# Side-chain changes in a nanobody designed against a GIN domain-containing protein

The target was an auto-transporter adhesin head GIN domain-containing protein from Bacteroidota.

Target sequence: MTKTLLSIAFALFFFSASAQIQDQDLLKTDKHEIAIKPGKLVNIFNAKKGELVKLECVDGTTISFTVNMNVWNQELVRTLGGKLEGNKETFITLTQADLKQGIIYEGNIISHKSNIAFKIFTAKEGTVYLQKTTKDNILVTD

Starting nanobody, numbered sequentially along the chain: QVQLQESGGGLVQAGGSLRLSCAASGSISSNMLVGWYRQAPGKQREFVAISILDRTSYAGSVKGRFTISRDNAKNTVYLQMNSLEPEDTAVYYCNVQFLNLKYWGQGTQVTVSA

This is the structural model for those sequences.
């Protein structure tokens, strides 16, 4: 005796699975600067090739990328490289440097299809920001 | 402190090729952002090519004709320019950025005659 109630359970399960927008199209944002949540960067530098990493921002923005490189360039410097979710041909590079004054983070987000870019930097107070810019300006700004 | 010196510019006929070099006085590693920019007389500086890690990106006007590369063992960045057009005439600048350090070369003139 088989009773099929799958259609009701499927509808309730599908209806109760609220879709939260976790990844936004970063290239379309109106924001000029976005702060990364404190303490969220420490755990990502052990990510392996192929692993999905999520960066959480103070404003609720989530930046997701799939890691394709994790390299030690010097004894105290480590760099992640990855491809952004939801933005074709857009790549993130993020470096952690353990300096005498503290740990700093630096990086960029660069797209093959857009002149829009982001600079990632550690401010003097220790907050890590994404700053919207362009490929024309990413190396110029002091 | 890194100093950058470009070379390989000059006068070339349309359709020709040039290879620009940018020699760095210090170590260049794959996680440094390196690039080539150009500025023609009376125009704003424009992006030509950038490279970081295993990735490159090009301005639309040069894609398929120009290739950025680097030899980290020689601390040198290259720009191979093929199928040159008079519109490519400009001063070409090499740039390197790592952490809070930004370095520009002095520039090298490329002139493409018809």
């Amino acid at each position: 005796m088989t009773k099929t109630l799958l259609s009701i359970a499927f509808a309730l399960f599908f209806f109760s699975a609220s879709a939260q927008i976790q990844d936004q199209d970063l290239l379309k944002t109106d924001k000029h600067e976005i702060a990364i949540k404190p303490g969220k960067l420490v755990n990502i530098f052990n990510a392996k090739k192929g692993e999905l990493v999520k960066l959480e921002c103070v404003d609720g923005t989530t930046i997701s990328f799939t890691v394709n490189m994790n390299v030690w360039n010097q004894e105290l410097v480590r760099t992640l490289g990855g491809k952004l979710e939801g933005n074709k041909e857009t790549f993130i590079t993020l470096t952690q440097a353990d300096l005498k004054q503290g740990i700093i983070y630096e990086g960029n987000i660069i797209s093959h299809k857009s002149n829009i870019a982001f600079k990632i930097f550690t401010a003097k107070e220790g907050t890590v920001y994404l700053q919207k810019t362009t490929k024309d300006n990413i190396l110029v700004t002091d | 402190q890194v100093q950058l010196q470009e070379s390989g510019g000059g006068l070339v006929q349309a359709g020709g090729s040039l290879r620009l070099s940018c020699a760095a006085s210090g170590s260049i590693s794959s996680n440094m952002l390196v690039g080539w920019y150009r500025q023609a007389p009376g125009k704003q500086r424009e992006f030509v090519a950038i490279s970081i890690l295993d990735r490159t990106s090009y301005a639309g006007s040069v894609k398929g004709r120009f290739t950025i590369s680097r030899d980290n063992a020689k601390n040198t960045v290259y720009l191979q320019m093929n199928s040159l057009e008079p519109e490519d005439t400009a001063v070409y600048y090499c740039n390197v950025q790592f952490l809070n350090l930004k370095y520009w070369g002095q520039g090298t003139q490329v002139t493409v005659s018809a």

All structures and binding outcomes were computed, not measured.

## The middle of CDR2

The I52F variant, set against the starting design as incumbent, was predicted to be a far weaker binder. Binder Ile52 had packed against target Thr93, whereas the variant could not be placed on the target with confidence. A rigid aromatic ring may have been too bulky for this spot. Isoleucine was retained.

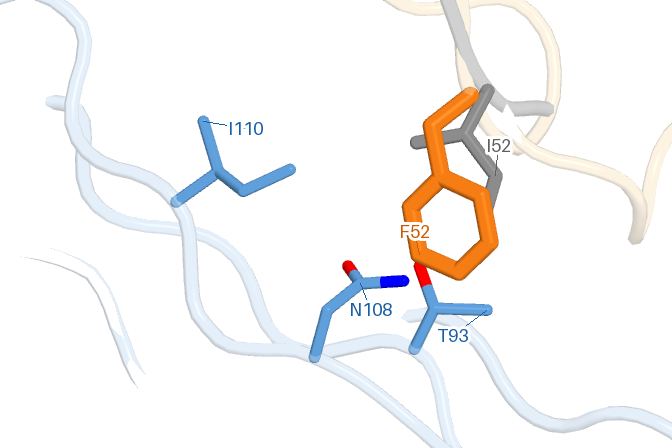
I52F laid onto the incumbent's pose near target Thr93, Asn108 and Ile110, with the old side chain gray, the new one orange and target residues blue. These views use one predicted model apiece and draw its polar contacts as dashes; the description keeps to bonds found in a majority of the models.

As a result of D54S, predicted affinity fell sharply. Binder Asp54 had hydrogen-bonded to target Asn68 and rested against Met69. No reliable complex emerged with serine, which is shorter and uncharged and may have been unable to maintain these contacts. The incumbent stood.

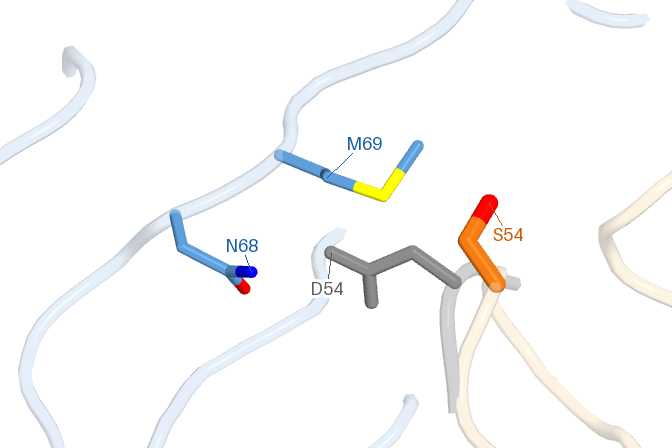
D54S laid onto the incumbent's pose beside target Asn68 and Met69.

## CDR1 and the tip of CDR3

Adding S30Y and N100G to the binder was expected to make binding tighter. In CDR1, Ser30 had lacked a steady contact, while Tyr30 lay against the hydrophobic target residues Met69 and Val71. In CDR3, Asn100 had only grazed target Ile104 and Glu106, while Gly100 formed a backbone hydrogen bond to Glu106. Binder Lys102 stopped packing on target Thr141. Either the added ring or glycine's backbone freedom could have helped, and both changes were carried forward.

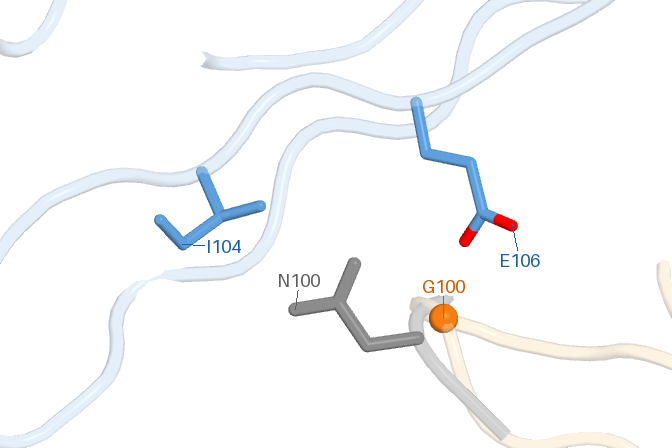
N100G with target Ile104 and Glu106.

## CDR2 along the target's strands

The S57D variant was a better predicted binder than the incumbent. Binder Ser57 had hydrogen-bonded to target Lys135. Aspartate formed a salt bridge with that lysine, hydrogen-bonded to target His112, and packed against His112 and Ile110. Pairing opposite charges probably helped outweigh the loss of binder Thr56's backbone hydrogen bond to His112. This variant became the incumbent.

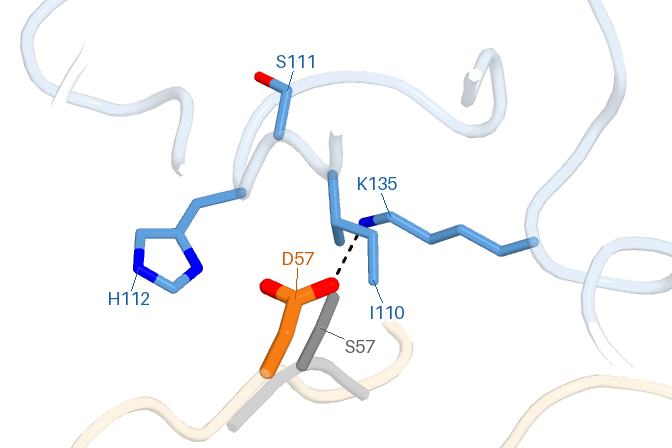
S57D with target Ile110, His112 and Lys135.

Evaluating R55F suggested better binding to the target. Binder Arg55 had packed on target Phe91 and hydrogen-bonded to His112, but its positive charge lay close to target Lys83. Phenylalanine spread across target Asn68, Gly81, Gly82, Lys83, Phe91 and Thr93. Glycines leave backbone exposed for a flat ring to cover, so the gain plausibly combined broader packing with relief of repulsion. Binder Asn95 lost contact with target Leu139, and binder Asp54 lost its hydrogen bond to Asn68, indicating that this bond was not essential here. Phe55 was kept.

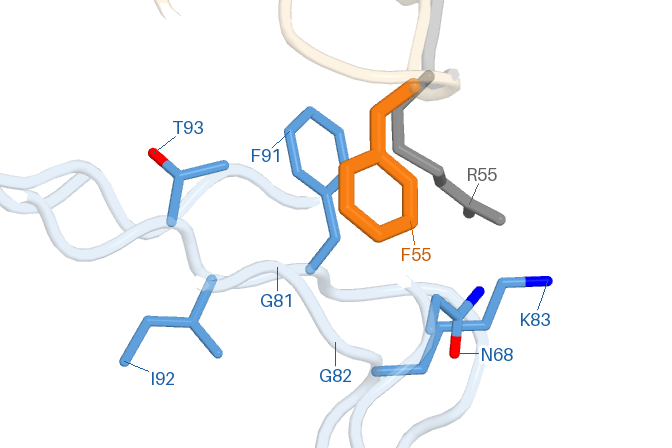
R55F with target Asn68, Gly81, Gly82, Lys83, Phe91 and Thr93.

Once L53G and G100N were introduced, the nanobody became a weaker binder in the model. Binder Leu53 had covered target Met69, Val71, Thr79 and Thr93, whereas glycine only brushed Met69. Restoring asparagine at binder position 100 removed that position's backbone hydrogen bond to target Glu106. Binder Tyr30 and Leu99 gained packing, but Phe55 and Gln97 lost contacts. Either change could have caused the decline, and neither was kept.

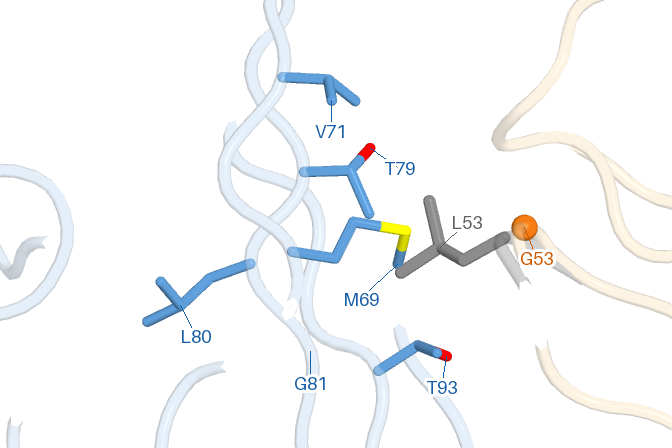
L53G with target Met69, Val71, Thr79 and Thr93.

The L53H variant was predicted to bind far more weakly than the incumbent. Histidine touched target Met69 and Phe91 but gave up leucine's contacts with Val71, Thr79 and Thr93. Binder Phe55 also traded target Asn68 and Gly81 for Ile110 and His112. A flat, polar ring apparently suited this methyl-rich patch less well than a branched aliphatic chain. Leu53 stayed.

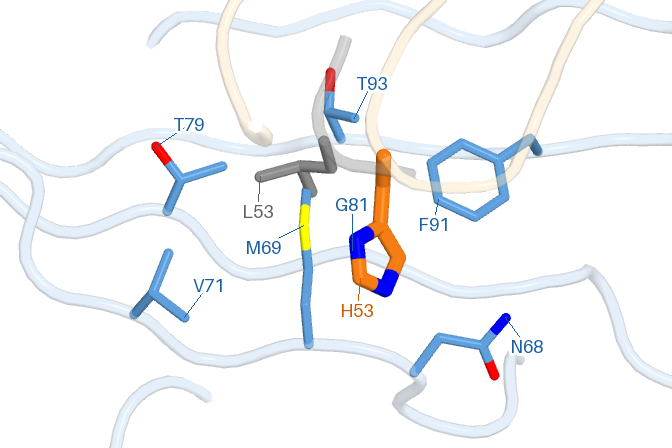
L53H with target Met69, Val71, Thr79, Phe91 and Thr93.

## CDR3 and the target's C-terminal segment

As a result of L101R and K102T, predicted affinity increased. Neither leucine nor arginine at binder position 101 touched the target steadily. Binder Lys102 had packed on target Thr141 and hydrogen-bonded to its backbone, while threonine only skimmed Leu139, Thr141 and Asp142. Binder Asn95 regained target Leu139, but framework Tyr37 and CDR2 Ile50 lost contacts with this segment. The contacts did not explain the improvement. Both changes entered the incumbent.

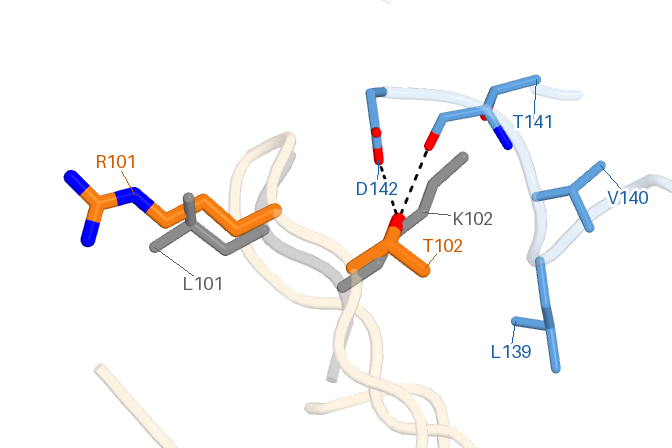
L101R and K102T with target Leu139, Val140, Thr141 and Asp142.

Adding Q97L was expected to weaken binding. Binder Gln97 had hydrogen-bonded to target Lys119 and packed on Leu139. Leucine preserved only the packing, having no polar group to offer the lysine. The pose also shifted, and binder Phe55 left target Asn68, Gly81 and Gly82. The amide may have helped position the nanobody, and it was retained.

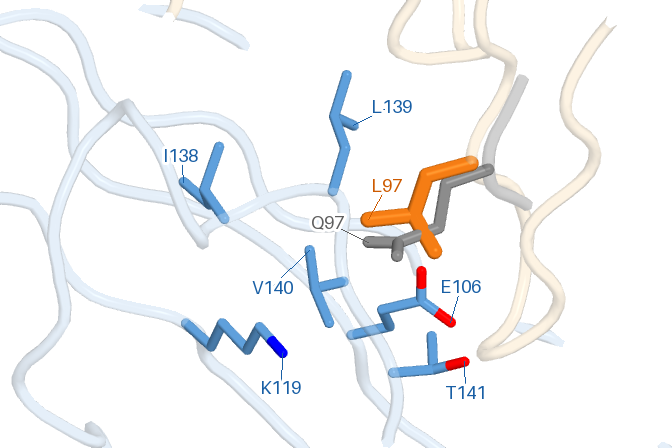
Q97L with target Lys119 and Leu139.

## Across the three loops

The L53A variant was a much worse predicted binder than the incumbent. Binder Leu53 had packed on target Val71, Thr79 and Thr93, while alanine reached only Met69. Neighboring Asp54 and Phe55 also lost contacts, although Tyr30 gained some. Together with the glycine and histidine variants, this suggested that the patch needed leucine's reach and nonpolar shape. The contacts did not explain why the glycine-containing pair had suffered less. Alanine was rejected.

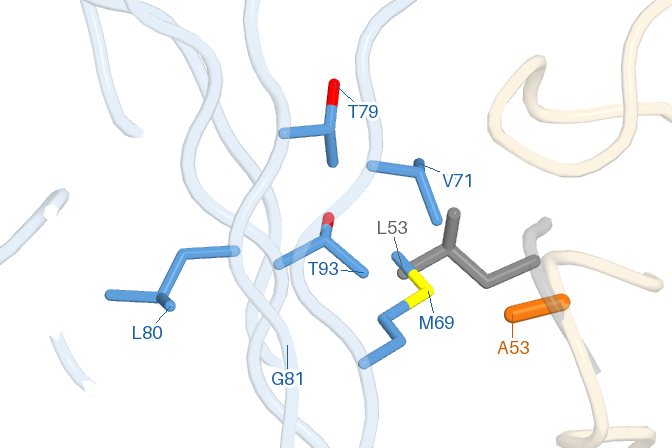
L53A with target Met69, Val71, Thr79 and Thr93.

Evaluating G35H with N95R suggested far poorer binding. Binder Gly35, in CDR1, had made no steady contact, and Asn95, in CDR3, had packed on target Leu139. The variant yielded no trustworthy binding arrangement. Two larger side chains may have crowded the interface or disturbed the nanobody itself, but their effects could not be separated. Both were discarded.

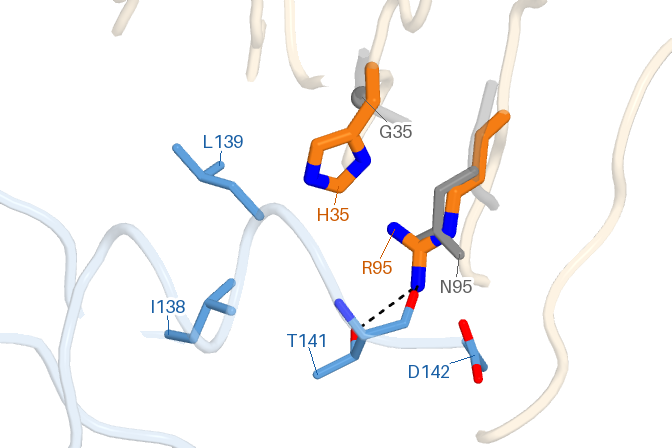
G35H and N95R with target Ile138, Leu139, Thr141 and Asp142.

Once D57Q and L99V were introduced, the nanobody became a much weaker binder in the model. Binder Asp57 had engaged target Ile110, His112 and Lys135, while CDR3 Leu99 had packed on target Ala97 and hydrogen-bonded through its backbone to Glu106. The variant's position on the target was uncertain. Neutral glutamine cannot form a salt bridge and valine has less reach than leucine, so either could have contributed. The incumbent was unchanged.

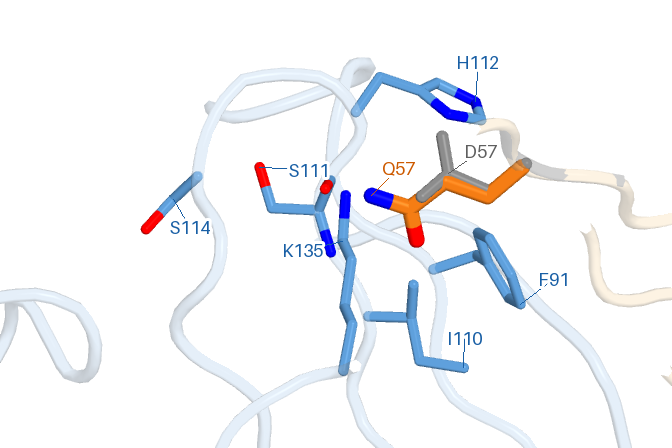
D57Q laid onto the incumbent's pose near target Ile110, His112 and Lys135.

The S29L variant, set against the incumbent, was a weaker predicted binder. Binder Ser29, in CDR1, had hydrogen-bonded to target Asn73, whereas leucine found no lasting contact. Binder Phe55 also exchanged target Asn68, Gly81 and Gly82 for Ile110 and His112. A small hydroxyl seemed the better partner for the target's amide, and serine was kept.

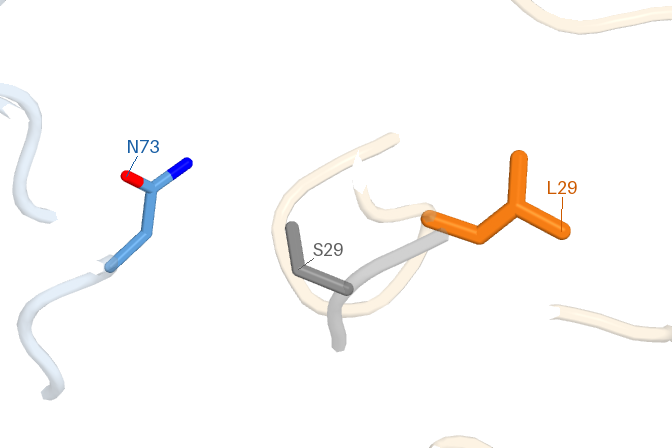
S29L with target Asn73.

As a result of T56Y and D57Y, predicted affinity dropped steeply. Binder Thr56 had made only marginal contact with target Phe91 and His112, and Tyr56 gained a backbone hydrogen bond to His112. Tyr57 packed on target His112 and Lys135 but lacked aspartate's salt bridge, hydrogen bond and Ile110 contact. Binder Ile50, Phe55 and Gln97 each lost a contact too. Loss of the charge pair was a plausible cause, although the bulk of two tyrosines could also have mattered. Neither change was adopted.

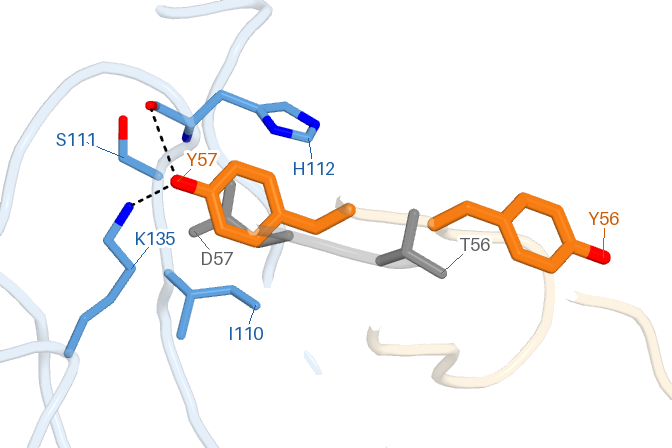
T56Y and D57Y with target Ile110, His112 and Lys135.

Adding F98I was expected to make binding weaker. Binder Phe98, in CDR3, had packed on target Val77, while isoleucine lost that contact and only grazed Glu106. Binder Phe55 again moved from target Asn68, Gly81 and Gly82 to Ile110 and His112. The ring probably supplied reach that isoleucine lacked, and Phe98 remained.

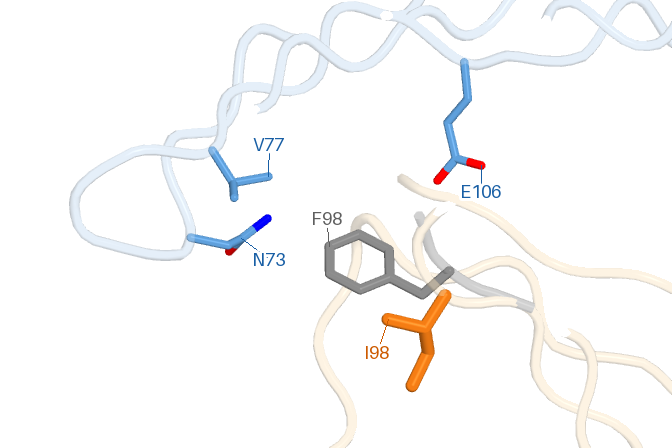
F98I with target Asn73, Val77 and Glu106.

## The resulting interface

The best design carried S30Y, R55F, S57D, N100G, L101R and K102T. It was predicted to bind far better than the starting nanobody, with a confidently modelled interface.

Final sequence: QVQLQESGGGLVQAGGSLRLSCAASGSISYNMLVGWYRQAPGKQREFVAISILDFTDYAGSVKGRFTISRDNAKNTVYLQMNSLEPEDTAVYYCNVQFLGRTYWGQGTQVTVSA

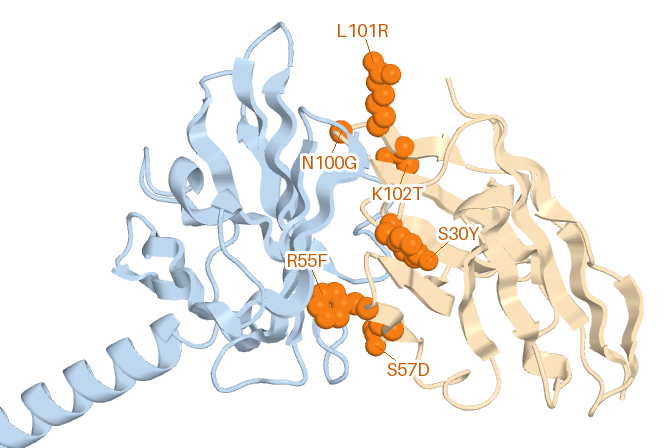
The final complex, with the target pale blue, the binder pale orange and side chains that differ from the start as orange spheres.

The predictions favored a binder centered on CDR2, with leucine at position 53 against target Val71, Thr79 and Thr93, an aromatic ring at 55 over the target's Gly81–Gly82 stretch and Phe91, and an acidic residue at 57 beside target His112 and Lys135. Binder Ile52 and Asp54 were best left in place.

Around this core, the predictions favored polar partners for target Asn73 and Thr79 (binder Ser29 and Asn31), an amide at binder position 97 for target Lys119, and a ring at 98 for target Val77. The backbone of binder Leu99 and Gly100 engaged target Glu106, while framework Tyr37, Phe47 and Trp104 held the target segment from Lys135 to Leu139. Tyr30, Gly100, Arg101 and Thr102 were adopted only in pairs, so their individual value remained uncertain.

The predictions argued against an aromatic ring at binder position 52, a small residue or histidine at 53, serine at 54, positive charge at 55, and leucine in place of the hydrogen-bonding side chains at 29 and 97. With less certainty, because the changes were paired, they also disfavored removing the charge at 57 and adding bulk at 35 and 95.